Swaps in a minibinder against a Crp/Fnr family regulator

The target was a Crp/Fnr family transcriptional regulator from the Terrabacteria group, possibly a single domain of it.

Target sequence: MAEINMFRNSPDLRTVAAGEVLFREGDTGDVMYAVTEGALHLSVDGRVVDEVGPGQIVGEMALIDQSPRSATATAAVDSTIVPVDRKRFVYLVQEHPTFALLVMELMAARLRRANTGG

Starting binder: DNEEKRARLRELLAEAEELIRMLEEMIAKMPDGSGSKYTDELLKQMMKLLKEILKLAREVAKKGDVKDPKKIERIMRYIKLVMALVNAFIKKQ

Here is the predicted structure of the unmutated complex.
């Protein structure tokens, strides 16, 4: 909780209107996004597979292995986000070990949902 | 193709198990009362989360989910990310 709060005062804070697509499956990308308010839907082949709320991230895999976006991210409601590039992500992991734990916790949560049909 | 993806997942899980053993060794070698209690707690939390993540990933692998082959790739990506995070922390220590 406190670690995600590090983005609340970000000068890069951006809004995404409900229904707006942030990125599409197959796109190349060089940033991930932290969600500070609202909710995004992740969809694959047109089916929603996850919902991402405040304190969570999307698009992180493009930073890790430079793969195309594995899902389409669409704002479910008016939302606020912070873009995080590779340099900042690496810095956060190296200088804030609790950020690494937060990301691991988010991956565990996504795996739990995948095991229940999500 | 799905069998190839599941084989790669099994290989990745084996690599992650080795990483758990490394964490266990690091924790076992840490002196009690060293003043590194914050680092101890972080390592234990990372190990606990990694173990949970592998347990969940193995459950997906057992199901043999052929209806959604992209799910297997998503699971592998989650494991790869987690391993990269743990490795980065270990290297800094």
């Amino acid at each position: 909780m406190a670690e995600i709060n590090m983005f609340r005062n970000s000068p890069d804070l951006r809004t995404v209107a409900a229904g707006e697509v942030l990125f599409r499956e197959g796109d190349t990308g060089d940033v991930m996004y932290a969600v500070t308010e609202g909710a995004l839907h992740l969809s694959v082949d047109g089916r929603v597979v996850d919902e991402v709320g405040p304190g969570q991230i999307v698009g992180e895999m493009a930073l890790i292995d430079q793969s195309p976006r594995s899902a389409t991210a669409t704002a479910a409601v008016d939302s606020t986000i912070v873009p995080v590039d590779r340099k900042r992500f690496v810095y956060l992991v190296q200088e804030h070990p609790t950020f690494a734990l937060l990301v691991m916790e988010l991956m565990a949560a996504r795996l739990r949902r995948a095991n229940t049909g999500g | 193709d799905n069998e190839e993806k599941r084989a790669r997942l099994r290989e990745l899980l084996a690599e992650a198990e080795e990483l758990i053993r490394m964490l266990e060794e690091m924790i076992a070698k840490m002196p009690d009362g060293s003043g590194s209690k914050y680092t101890d707690e972080l390592l234990k939390q990372m190990m606990k989360l990694l173990k949970e993540i592998l347990k969940l990933a193995r459950e997906v692998a057992k199901k043999g989910d052929v209806k959604d082959p992209k799910k297997i790739e998503r699971i592998m990506r989650y494991i790869k990310l987690v391993m990269a995070l743990v490795n980065a922390f270990i290297k800094k220590q």

All structures and outcomes were computed, not measured, by comparing how a structure prediction model scored each interface.

The first step was L42→Y, in the binder's second helix, and the modelled interface was essentially unchanged. Tyrosine lay against the target's P97 and L101 just as leucine had, so the ring seemed to add nothing. The starting design remained the parent.

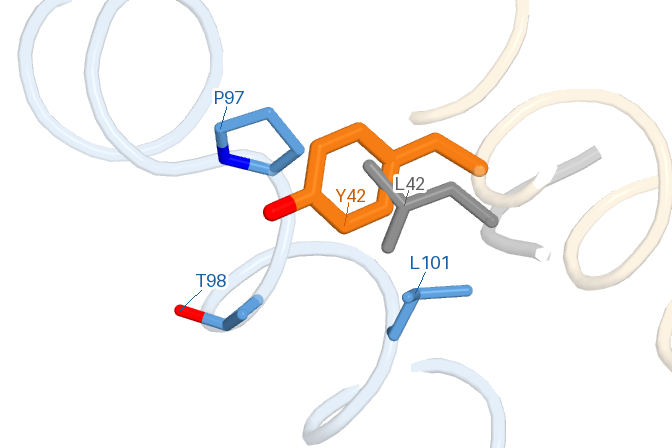
L42→Y beside target P97, T98 and L101, with the old side chain gray, the new one orange and the target's residues blue. In every panel, a dashed line is a polar contact in that particular model; a bond that most other predictions lack is treated as absent in the text.

Q45→F + L49→E, further along that helix, was predicted to bind more weakly and was dropped. F45 kept the target's L101 and reached E105, but E49 held only M104, where leucine had also touched E105. Binder I53 and L56 lost packing too. An acid beside a methionine and a glutamate was a plausible cause, though neither swap was tested alone.

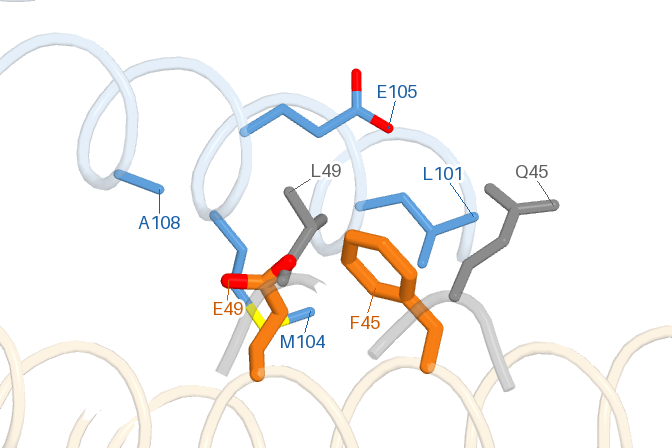
Q45→F + L49→E with target L101, M104, E105 and A108.

V60→A scored level with the parent and was not kept. Alanine lost valine's packing against target N115 but retained the backbone hydrogen bond, which needs no particular side chain. New contacts from binder A57 and K63 may have compensated.

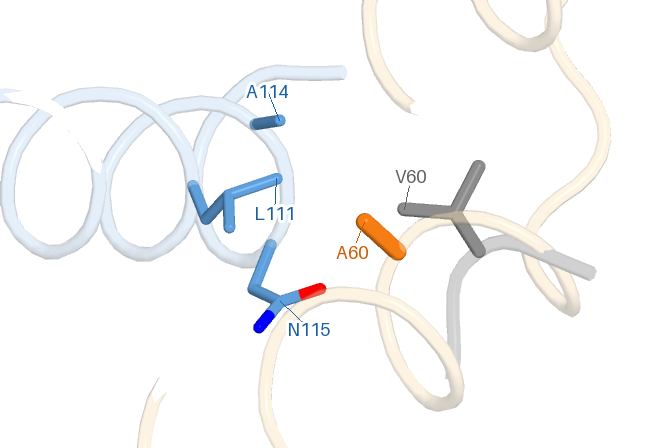
V60→A near target L111, A114 and N115.

With R77→D, in the third helix, the modelled interface improved, and this design became the parent. Arginine had rested on the target's M61 and S70. Aspartate kept only M61 and sat close to the like charge of target D65. These contacts did not explain the gain.

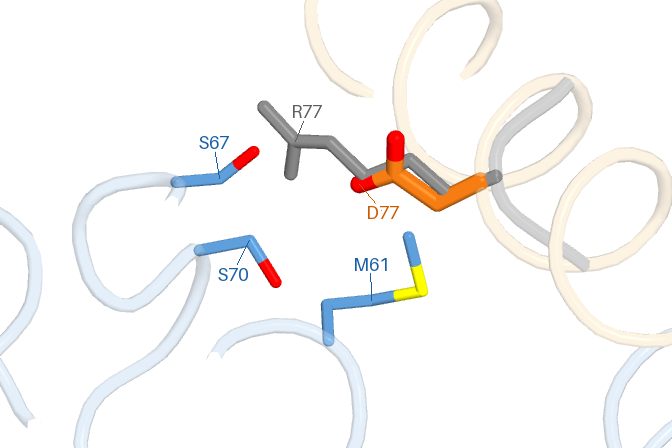
R77→D with target M61, S67 and S70.

E59→K + D77→E was expected to leave affinity about the same, so the parent stood. Binder position 59 only grazed target N115 with either charge. The longer acid at 77 stayed on target M61 and formed a hydrogen bond to S70, without a net benefit for the pair.

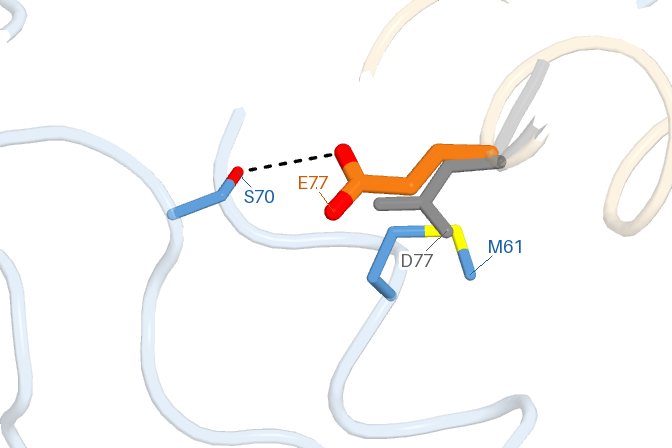
D77→E with target M61 and S70.

I53→P + V82→L scored below the parent and was discarded. L82 touched target M104 and M107 as valine had. P53 kept A108 and L111 but lost M104, and binder L56 came away from A108 and L111. Proline lacks the amide hydrogen that a helix needs and may have distorted the second helix, but its effect was not isolated.

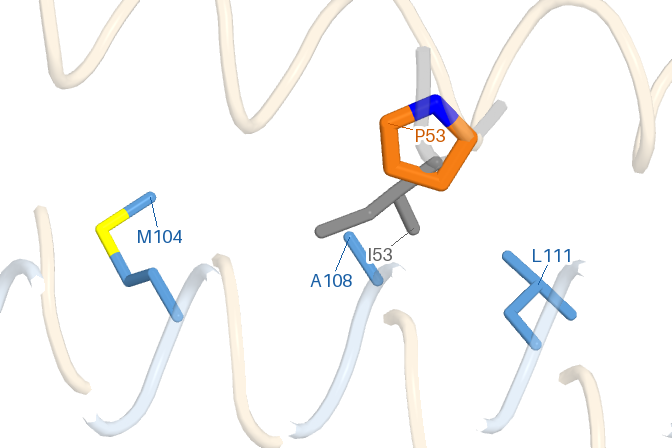
I53→P against target M104, A108 and L111.

Y78→F, in the third helix, was expected to reduce affinity and was set aside. Both rings packed against the target's M107, R110 and L111, while binder K70 and R74 each lost a contact. The missing hydroxyl apparently mattered, although no hydrogen bond from it had been identified.

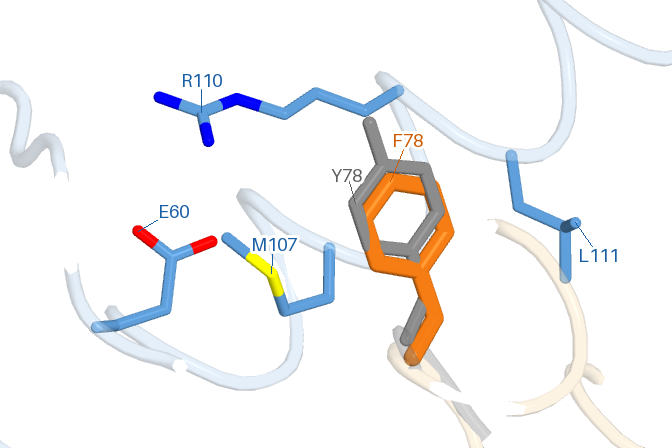
Y78→F among target E60, M107, R110 and L111.

The next step, L56→F + E59→Q, gave a design expected to be a weaker binder, and it was not kept. Leucine had sat on target A108, L111 and R112, whereas phenylalanine traded A108 for N115. Binder V60 lost its hold on A114 and N115, and Q59 made no lasting contact. Because E59 had hardly touched the target, a poorly fitting ring was the likelier cause.

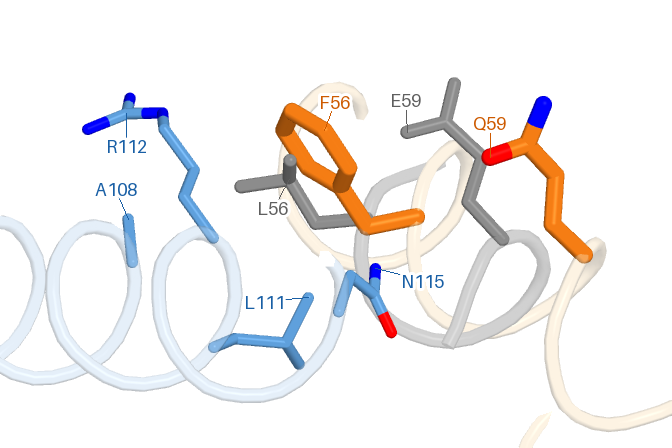
L56→F + E59→Q with target A108, L111, R112 and N115.

After E52→H + L81→Q, the modelled interface deteriorated sharply, and the parent was retained. The variant could not be placed reliably, so only the old contacts were informative. E52 had formed a salt bridge with target R112, and L81 had nestled among E60, I64, V103 and M107. Losing the charge pair or putting an amide into that largely hydrophobic pocket could each have been costly.

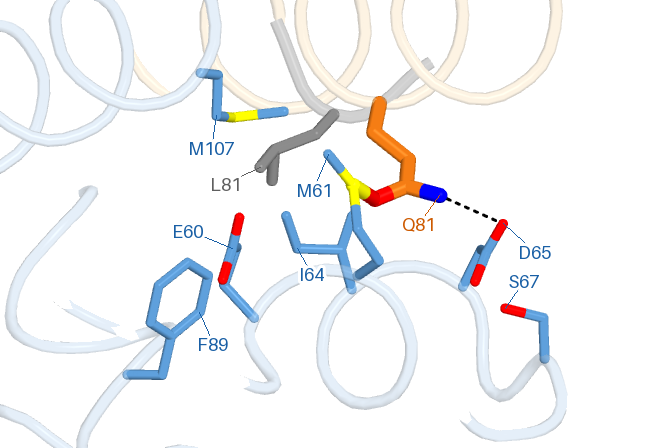
L81→Q with target E60, M61, I64, D65, S67, F89 and M107.

L81→M + A88→I, both in the third helix, was predicted to bind more tightly and became the parent. Methionine kept all of leucine's partners and added the target's M61 and F89. Where alanine had only brushed target V93, isoleucine packed against V90, V93 and Q94. Both swaps seemed to fill nonpolar space better, and the credit could not be divided.

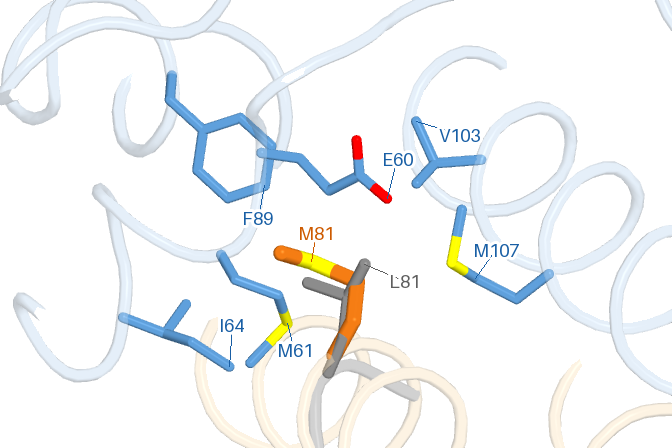
L81→M among target E60, M61, I64, F89, V103 and M107.

T39→F made no appreciable difference to the modelled interface and was left behind. Neither side chain at this second-helix position made sustained contact with the target, so the ring had nothing to pack against.

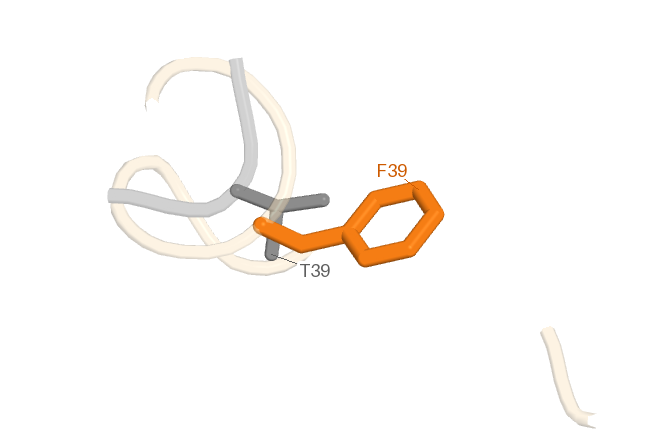
T39→F, with no target residue close enough to be drawn.

K63→T also scored about even with the parent, which stayed in place. Lysine and threonine both merely skimmed target N115, suggesting that little depended on this end of the second helix.

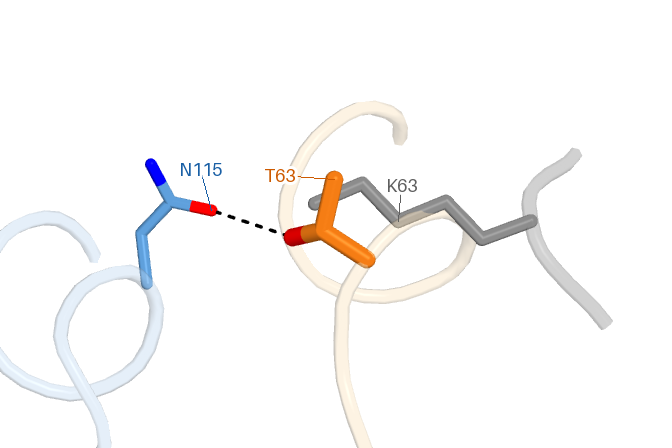
K63→T near target N115, with the old binder laid onto the new pose.

L85→I + F89→Y was predicted to bind about as well as the parent and was not adopted. I85 kept the target's F89, A100 and V103 and added V93 and M104. The binder's Y89 lay on target P97 as its phenylalanine had. Both swaps preserved the character of the side chain, and the extra contacts brought no evident gain.

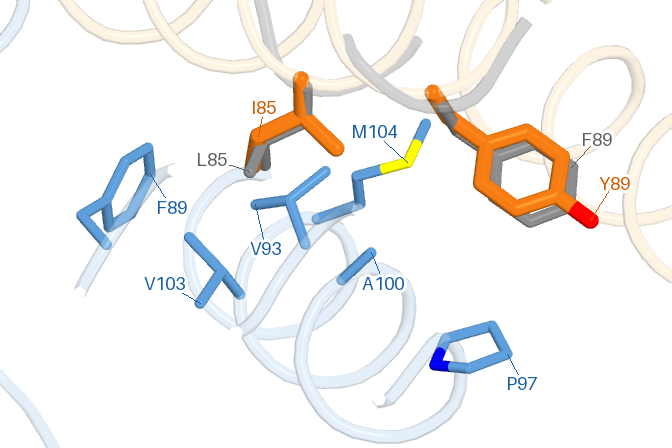
L85→I + F89→Y with target F89, V93, P97, A100, V103 and M104.

I53→Q was expected to reduce affinity greatly and was dropped. Glutamine still touched target A108, but binder E52 lost its salt bridge to R112, and L56 slipped off L111 and R112. This stretch of the second helix probably needed a hydrophobic, helix-compatible residue at 53 to stay seated.

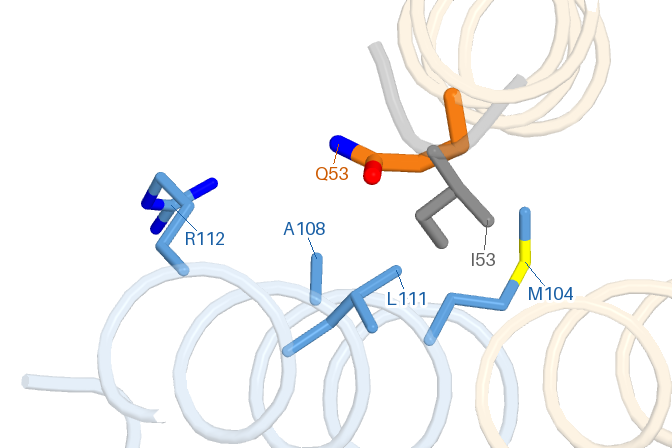
I53→Q with target M104, A108, L111 and R112.

D77→I scored below the parent and was not carried forward. Isoleucine kept the contact with target M61 and removed the like-charge pairing with D65, while binder M81 lost M61. Relieving the apparent repulsion was evidently not enough to justify giving up the acid.

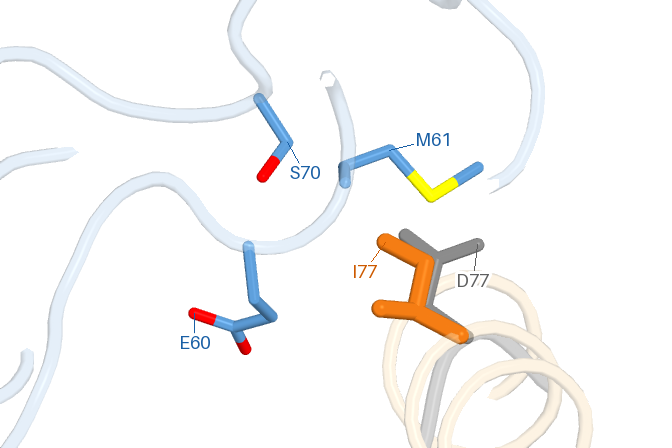
D77→I near target E60, M61 and S70.

A57→Q was predicted to bind far more weakly, leaving the parent unchanged. Alanine had made only glancing contact with target L111, and the variant had no dependable placement on the target. There may have been no room for a long polar side chain here, whether at the interface or within the binder's own fold.

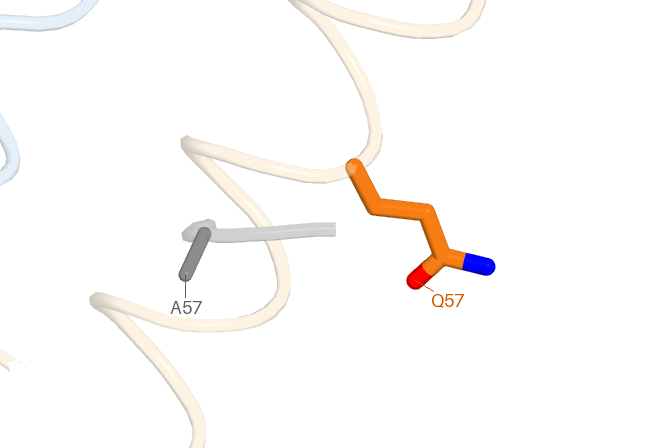
A57→Q, with the variant laid onto the earlier design's pose and no target residue close enough to be drawn.

With D77→Y, the modelled interface deteriorated, and the swap was discarded. Tyrosine touched target M61, as every residue tried there had. Aspartate had now outscored arginine, isoleucine and tyrosine, and glutamate had held level in a paired swap. This suggested a preference for negative charge, though the contacts did not show why.

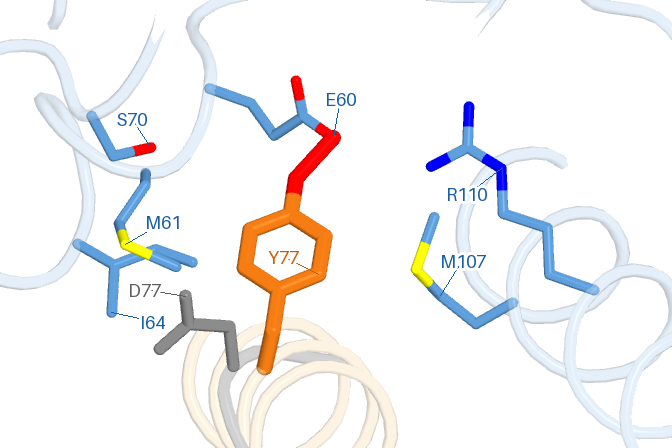
D77→Y with target E60, M61, I64, S70, M107 and R110.

K70→Y + V82→T, both in the third helix, was expected to enhance affinity and was kept. Lysine had formed salt bridges with target E25 and D45. Tyrosine gave these up, hydrogen-bonded to D45 and kept the packing on V44. T82 retained target M104 but not M107. Binder I53, L56 and V60 regained contacts, and D77 no longer sat close to target D65. Better overall seating may have explained the gain, which could not be assigned to either swap.

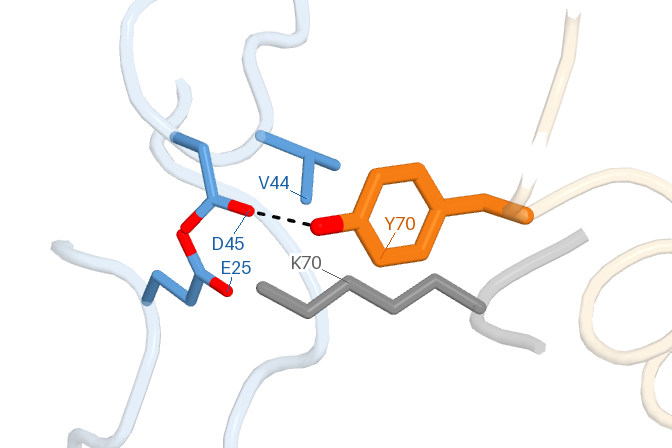
K70→Y with target E25, V44 and D45.

That design was the best overall. It carried K70→Y + R77→D + L81→M + V82→T + A88→I, scored far above the starting binder and had a confidently predicted interface.

Final binder: DNEEKRARLRELLAEAEELIRMLEEMIAKMPDGSGSKYTDELLKQMMKLLKEILKLAREVAKKGDVKDPYKIERIMDYIKMTMALVNIFIKKQ

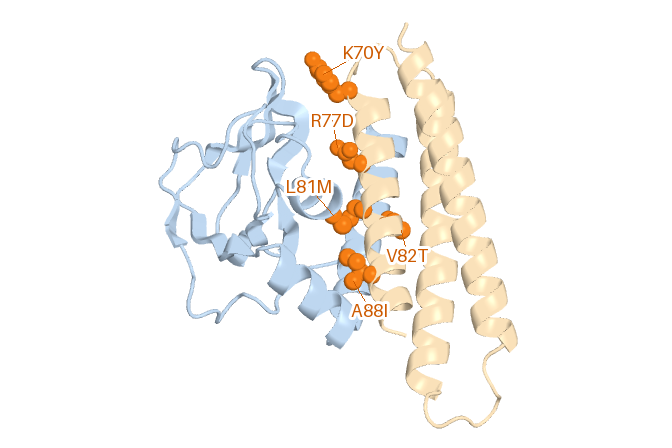
The whole final complex, with the target pale blue, the binder pale orange and the side chains that differ from the start as orange spheres.

The predictions favored two binder helices covering the largely hydrophobic face of the target between P97 and N115. On the second helix, L49, I53 and L56 provided aliphatic packing along the target's M104, A108 and L111, with E52 paired to target R112 and a small alanine at 57. On the third, the best combination had a flexible hydrophobic M81 reaching target I64, F89, V103 and M107, and a branched I88 on V90 and V93. Between them, binder 85 took leucine or isoleucine. The predictions also favored tyrosine at 78 and an acid at 77, along with Y70 by the target's V44 and D45 when accompanied by T82.

Binder positions 39, 42, 60 and 63 tolerated the swaps tried. The clearest things to avoid were glutamine at 53 or 57, loss of the hydroxyl at 78, and arginine or a bulky neutral residue at 77. Paired swaps also cast suspicion on E49, H52, P53, F56 and Q81 in the binder.